# Side-chain swaps in a minibinder directed at a Dam methyltransferase

The site on this target, a DNA N-6-adenine-methyltransferase (Dam) from a marine sediment metagenome, posed a problem of mixed chemistry. Nonpolar helical surfaces lay beside charged side chains and polar loops, so a binder had to cover the former while leaving the latter paired or in water.

Target sequence: MANKVYMPPSKSVEYPTPDDLFDQLNGEFGPFTLDPCCRPAHYTAKRVLDAGGTIYIPPDVSGEWKDAYEDVKVDGLAQDWHGRVFMNPPYGREIVKWIEKAVEEVYVEERVEIVVALLPVRTDTAWWQGYINRGNSMAPQLGQKLLNIHLANRNIKLPYATASGVRYLPGRLKFGGEKNSAQFASAVVVWSRYDD

Starting minibinder, 92 residues: MKKKSREELIEYLKKRKEEMKNRLADFGLIFLAAAMLAGVDDIDELMEAFVKQYPDWMNFTVEEAYEAGLKFLEENGYDVEEIEEVMEEVRQ

Here is the predicted structure of the unmutated complex.
């Protein structure tokens, strides 16, 4: 039986987006009208709200936030999405649900024009290879078939279940304005019904 | 493309692997290999059973998905030793 190597656990699955990165992405792909997985104190939330957009907050946030904002909705996985979305989801095992939600909203429900997601680079996982990896075409049927069967109850029908664009960020990000860099590489992942 | 012999199967899988060029391709190919070696027509039913048994497989690494696929096939009576021999030749 193999001995386990000690791996310090991540302190949090929440990695608030660096301000300057969000401003860059908002300028390039925005204006973002929805931030579906943020807290009201996040810079991204404030920028989206200031632009007249909407945020969705986690279910575990206290009711005090509804006093600060007239129409704050809870649990982005349970809500319809709209418009141009910036998504920085929690980085735990729930990340697949957020990615599948984004794909569904763009390609199946067609409620969303574009999702721009800030994600950890995890090329070693099935979800990266199934939903994101463009460089090794999921050509033709078998990998896509397994993915489509997995998505059967989600009513997602994509000829290619991969992102429209992937941009690997150099270096390691300093999330939340902290001076310390993250323990992982990051990518900007785009799902869009439009070429641009 | 019609499949008639083991040699024709290996050649077909090599063509498909070259077209796909990712590790999720290998995971998909073991189900095709299993079905073709066993003479089973309905690969979709086999894949549906896998997804039912491993509903969280999208969180696996690709290597974990491959191993879970082989274990699943073995549990369902497929000759995983022959499947792996085929896959080794496909990788050459």
């Amino acid at each position: 039986m193999a001995n386990k190597v000690y791996m310090p656990p991540s302190k949090s699955v929440e990695y608030p987006t660096p301000d300057d990165l969000f401003d860059q992405l908002n300028g390039e792909f925005g204006p973002f009208t929805l931030d579906p997985c943020c807290r009201p104190a996040h810079y991204t939330a404030k920028r989206v709200l200031d632009a007249g957009g909407t945020i969705y907050i986690p279910p575990d946030v206290s009711g005090e936030w509804k006093d600060a904002y007239e129409d704050v909705k809870v649990d982005g996985l349970a809500q319809d999405w709209h418009g141009r979305v910036f998504m920085n989801p929690p980085y735990g095992r729930e990340i697949v649900k957020w990615i599948e939600k984004a794909v569904e909203e763009v390609y199946v429900e067609e409620r969303v024009e574009i999702v721009v997601a800030l994600l950890p680079v995890r090329t070693d996982t099935a979800w990266w290879q199934g939903y994101i990896n463009r460089g090794n075409s999921m050509a033709p049927q078998l990998g896509q078939k397994l993915l489509n069967i997995h998505l059967a109850n989600r009513n997602i029908k994509l000829p290619y279940a991969t992102a429209s664009g992937v941009r690997y960020l150099p270096g390691r990000l300093k999330f939340g304005g902290e001076k310390n860099s993250a323990q992982f590489a990051s990518a900007v992942v785009v799902w869009s019904r439009y070429d641009d | 493309m019609k499949k008639k012999s083991r040699e024709e199967l290996i050649e077909y899988l090599k063509k498909r692997k070259e077209e796909m060029k990712n590790r999720l391709a290998d995971f998909g190919l073991i189900f095709l290999a299993a079905a073709m070696l066993a003479g089973v027509d309905d690969i979709d039913e086999l894949m549906e059973a896998f997804v039912k048994q491993y509903p969280d497989w999208m969180n696996f690494t690709v290597e974990e998905a491959y191993e879970a696929g082989l274990k699943f096939l073995e549990e369902n009576g497929y000759d995983v030793e022959e499947i792996e021999e085929v896959m080794e030749e496909v990788r050459q």

All structures and binding changes were computed by a predictive model rather than measured.

Initially, binder helices 2 and 3 lay against target L142, K145, L146 and I149, while binder residues 57–62 made backbone hydrogen bonds with target D124, A126 and W127. Each step modified the best design so far, called the working design, and was compared with it. Swaps were carried forward only where stated.

## Step 1: F31->L and E63->K

The predicted effect of F31->L with E63->K on binding was negligible. In binder helix 2, F31 had rested against target L146, which the smaller leucine only grazed. The charge reversal in helix 4 removed a marginal contact with target D124, and binder V51 gained one with target H150.

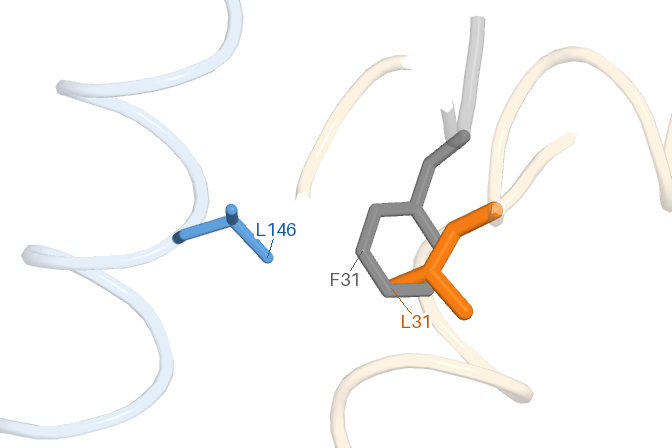
F31->L beside target L146, with the old side chain in gray, the new one in orange and the target residue in blue. The close-ups each come from a single predicted structure, whose polar contacts are dashed; some don't hold up in repeat predictions, and the text doesn't count them.

## Step 2: E19->Y

Given E19->Y, the variant was expected to bind about as well as the working design. Neither glutamate nor tyrosine at this helix 1 position kept a steady contact with the target, although the pose shifted and binder M47 reached target L142.

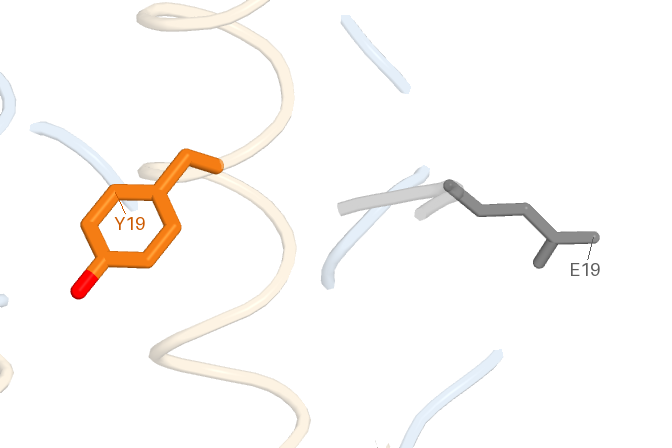
E19->Y, with the old binder laid onto the new pose and no target residue near enough to draw.

## Step 3: G28->P

In the prediction, G28->P amounted to a neutral change. Glycine in helix 2 had only brushed target L142 and L146, whereas proline packed against both. The pose shifted, and binder N59 moved its packing from target R93 to V96. Proline adds nonpolar surface but also constrains the backbone, and these effects may have offset each other.

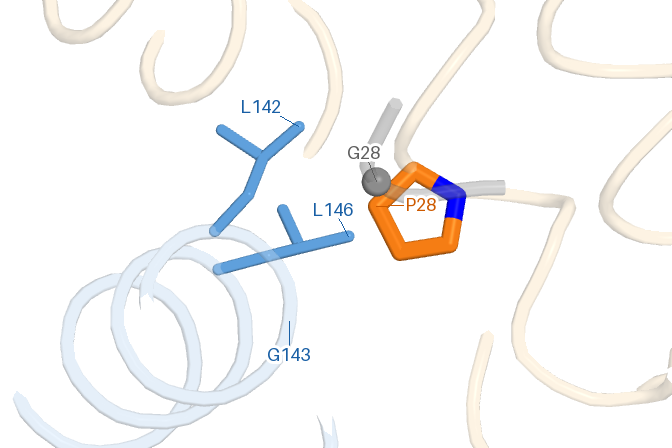
G28->P with target L142, G143 and L146.

## Step 4: V62->L

V62->L left the binder's modelled hold on the target about as it was. This helix 4 residue kept its backbone hydrogen bond to target D124 and its contact with target Q129. In a shifted pose, the longer leucine also reached target A126, without evident benefit.

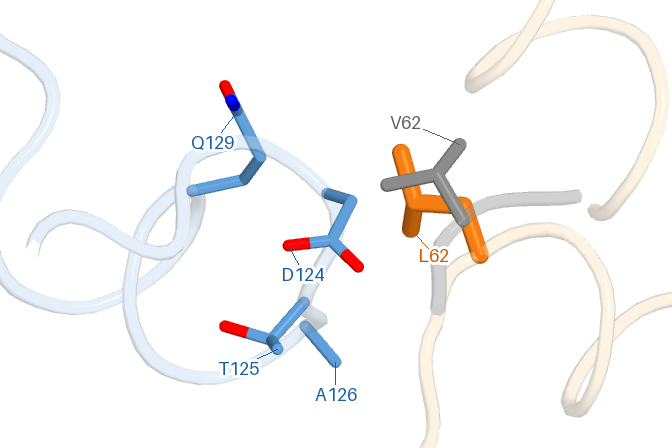
V62->L with target D124, T125, A126 and Q129.

## Step 5: F60->Y

F60->Y had no clear effect on computed binding. Binder loop residue F60 had formed a backbone hydrogen bond with target A126. The variant could not be placed with confidence, so the fate of that bond and the role of the added hydroxyl remained uncertain.

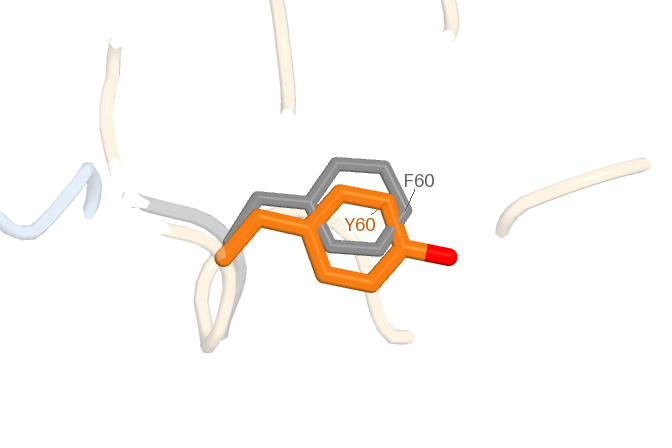
F60->Y, with no target residue near enough to draw.

## Step 6: I43->L

With I43->L, binding was expected to roughly match that of the working design. Isoleucine in helix 3 had skimmed target L142 and K145, and its isomer leucine skimmed only the former. The pose shifted, bringing binder V51 against target H150 and binder N59 against target V96, but position 43 stayed peripheral.

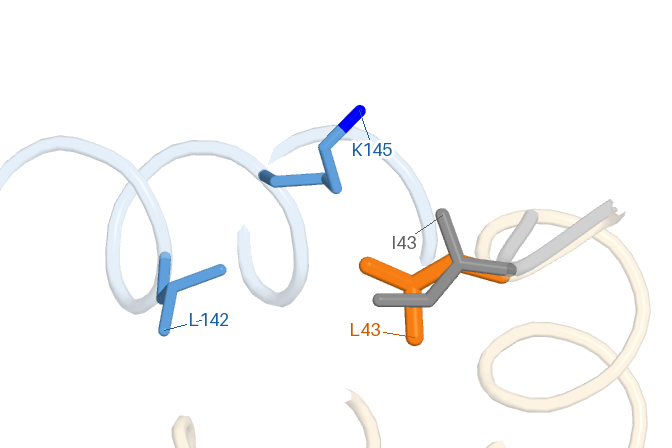
I43->L with target L142 and K145.

## Step 7: G28->L

G28->L was a large predicted improvement and entered the working design. Where glycine had scarcely reached the target, leucine extended from helix 2 onto target L142, G143 and L146. The pose shifted: binder M20 settled on target P140 and L142, and binder N22 hydrogen-bonded to the backbone of target Q129. Binder M47 lost its packing with target I149, while target R93 lost its salt bridge to binder D56 and its packing with binder N59.

Proline had also contacted both target leucines, so contact alone was evidently insufficient. Leucine's longer, helix-compatible side chain probably filled the space better.

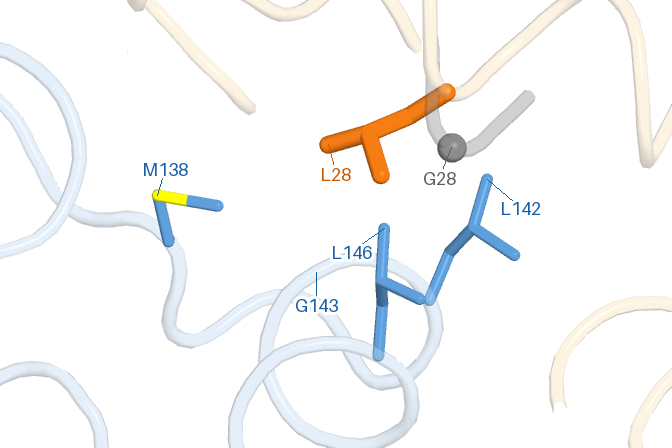
G28->L with target M138, L142, G143 and L146.

## Step 8: E19->D and L24->A

Together, E19->D and L24->A loosened the predicted hold. The shorter acid in helix 1 lost a faint contact with target P140. Binder loop residue L24 had covered target A126 and Q129, whereas alanine met target M138 instead. Binder N22 and R23 lost hydrogen bonds to the target backbone, although the salt bridge from binder D56 to target R93 returned. Loss of leucine's bulk was a plausible cause, but neither swap was tested alone.

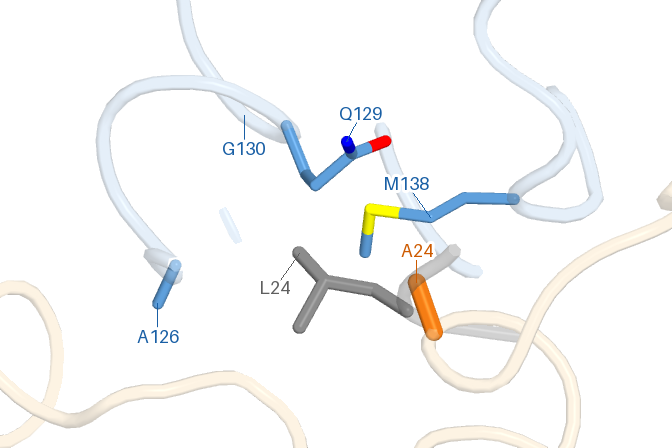
L24->A with target A126, Q129, G130 and M138.

## Step 9: E48->Q

The computed effect of E48->Q on binding was essentially null. Glutamate and glutamine in helix 3 both lay against target I149, suggesting that this contact depended on their similar shape more than on charge.

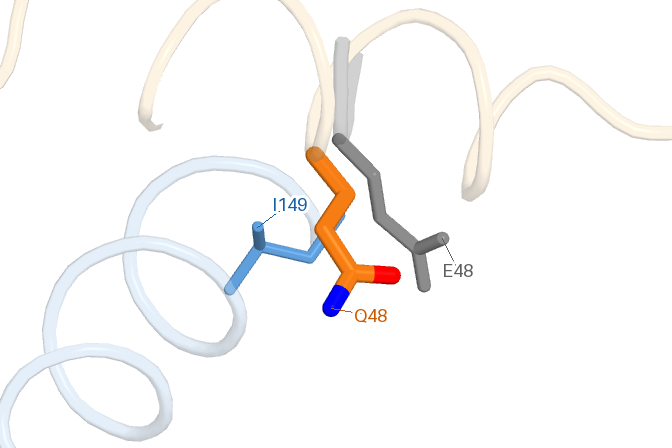
E48->Q with target I149.

## Step 10: L29->A

Given L29->A, the variant was expected to fall far short of the working design in binding. L29, in helix 2, had made only glancing contact with target L142, and alanine made no steady contact. More tellingly, binder M20 left target P140 and L142, and binder N22 lost its hydrogen bond to target Q129. The leucine may have supported this neighbouring stretch of the binder.

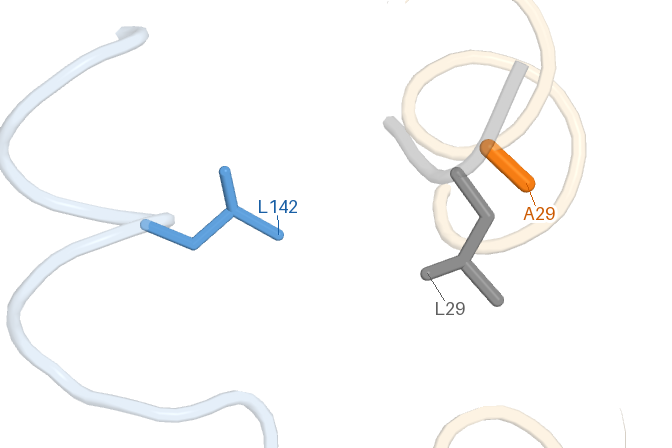
L29->A with target L142.

## Step 11: L29->K

L29->K was a large predicted setback. Lysine found no steady partner on the target, and binder M20 and N22 lost the same contacts as with alanine, although N22 now touched target S137. Since neither a small side chain nor a long charged one could substitute, the position probably needed nonpolar bulk.

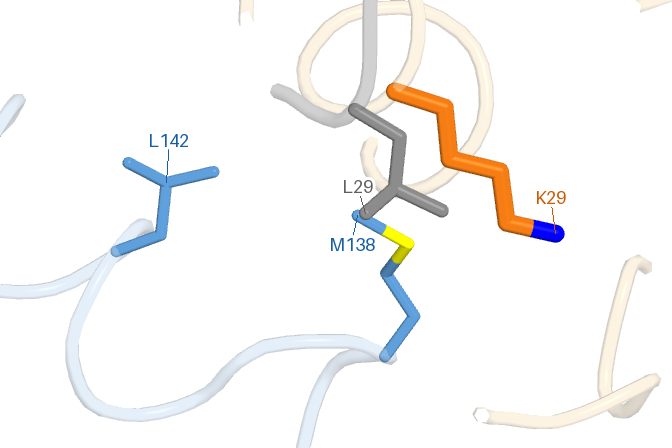
L29->K with target M138 and L142.

## Step 12: R23->G and D44->E

R23->G with D44->E tightened the modelled hold, and both swaps were carried forward. In the binder loop, glycine gave up arginine's hydrogen bonds to target T123 and its packing against target Q129, but kept the backbone hydrogen bond to the latter. In helix 3, glutamate still lay against target K145 but lacked aspartate's salt bridge. The backbone of binder E19 gained a hydrogen bond to target S137.

These changes were mostly losses and did not readily explain the gain. Glycine may have relaxed the loop, but the two swaps were not separated.

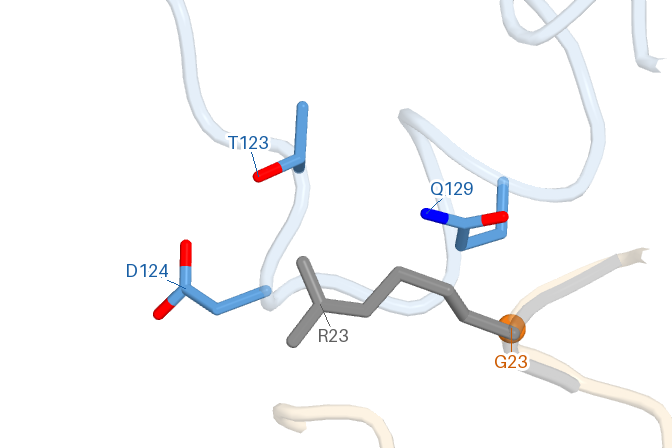
R23->G with target T123, D124 and Q129.

## Step 13: L32->I and T61->V

The predicted effect of L32->I with T61->V was strongly unfavorable. L32, in helix 2, had packed against target L142, and binder loop residue T61 had lightly touched target D124, T125 and A126. No reliable pose emerged for the variant, so its contacts offered no explanation. Isoleucine branches closer to the helical backbone, and valine lacks threonine's hydroxyl; either difference could have mattered.

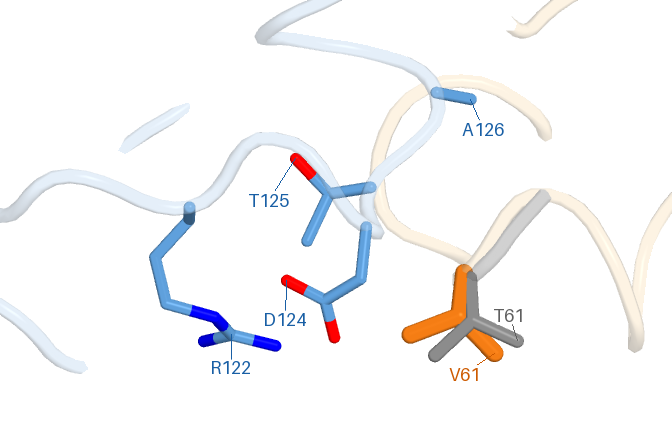
T61->V with target R122, D124, T125 and A126, the variant laid onto the earlier design's pose.

## Step 14: L24->E and N59->D

With L24->E and N59->D, binding was expected to be far weaker than in the working design. Both swaps put acids into binder loops. E24 kept leucine's contact with target Q129 but not A126, and D59 only grazed target R93 and V96, where asparagine had packed against the valine. Binder N22 also lost contacts with target Q129 and M138. Placing charge near nonpolar surface may have been costly at either position.

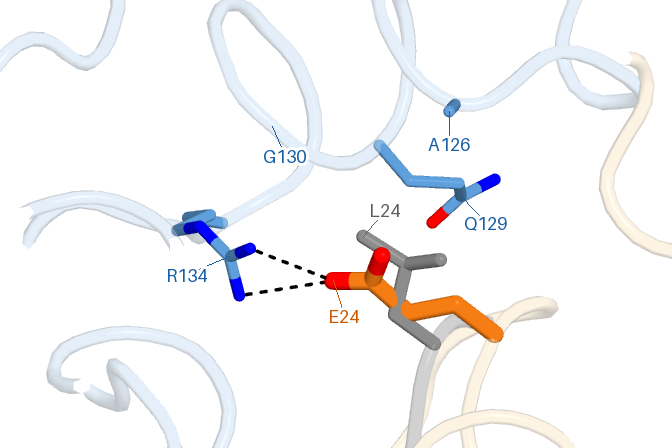
L24->E with target A126, Q129, G130 and R134.

## Step 15: N76->R

N76->R was computed to be a neutral change. Neither asparagine nor arginine at this helix 4 position engaged the target steadily, so the added positive charge had no evident partner there.

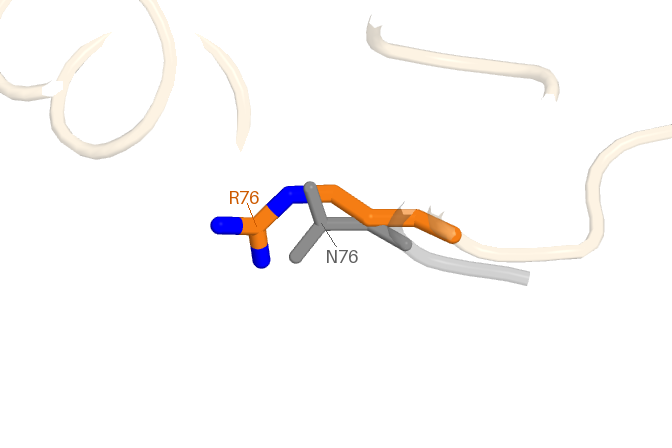
N76->R, with no target residue near enough to draw.

## Step 16: E44->R

E44->R made the predicted hold tighter and was carried forward. Glutamate in helix 3 had lain against target K145, whereas arginine lay against target I149. Binder E19, L24 and L28 gained contacts with target A139, P159 and M138, respectively. Losses included the hydrogen bond from binder E19 to target S137 and the packing of binder F27 against target L146.

Arginine formed no salt bridge to the target, so the benefit may have come from its long aliphatic stem covering the isoleucine, along with the repacking elsewhere.

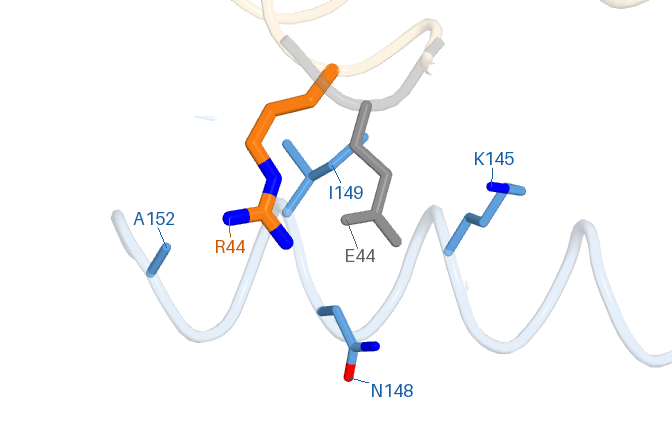
E44->R with target K145, N148, I149 and A152.

## Step 17: K21->L and N59->S

K21->L with N59->S had an unfavorable effect on predicted binding. Binder loop residue K21 had only brushed target R134, and leucine made no steady contact. Binder N59 had hydrogen-bonded to the backbone of target R93 and packed against target V96; the shorter serine lost that bond and only skimmed target V96 and W127. Binder L28, E48 and V51 also lost some packing, while binder W57 reached target L158. Losing the asparagine was a plausible cause, though it was not isolated.

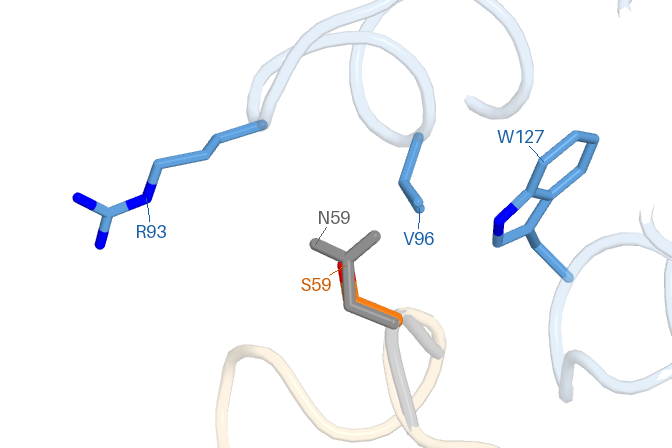
N59->S with target R93, V96 and W127.

## The design carrying R23->G, G28->L and D44->R

The overall best design came from step 16, with position 44 having reached arginine by way of glutamate. It was predicted to bind far better than the starting design, and its interface was modelled with confidence.

Final sequence: MKKKSREELIEYLKKRKEEMKNGLADFLLIFLAAAMLAGVDDIRELMEAFVKQYPDWMNFTVEEAYEAGLKFLEENGYDVEEIEEVMEEVRQ

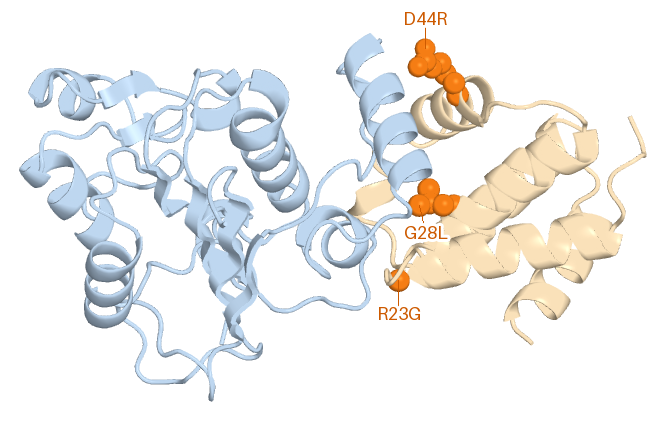
The whole final complex, with the target in pale blue, the binder in pale orange and side chains that differ from the start as orange spheres.

## What the predictions favored

The predictions favored nonpolar coverage of the target surface around M138, L142 and L146. Leucine at binder position 28 gave the clearest gain, which proline did not reproduce, and binder M20 packed on the same surface. Binder L29 appeared to provide indirect support. In helix 3, arginine was preferred to glutamate at position 44, joining M47, E48, V51 and K52 over target I149, I156 and L158.

Binder M58, F60 and V62 paired their backbones with target W127, A126 and D124, while binder W57 and M58 supplied bulky nonpolar packing and binder D56 formed a salt bridge with target R93. Paired swaps suggested, less firmly, keeping glycine at binder position 23, leucine at 24 and asparagine at 59.

The predictions argued against alanine or lysine at binder position 29, against the combinations that shortened or acidified positions 24 and 59, and against L32->I with T61->V. Swaps at peripheral positions such as 43 and 76 offered no predicted advantage.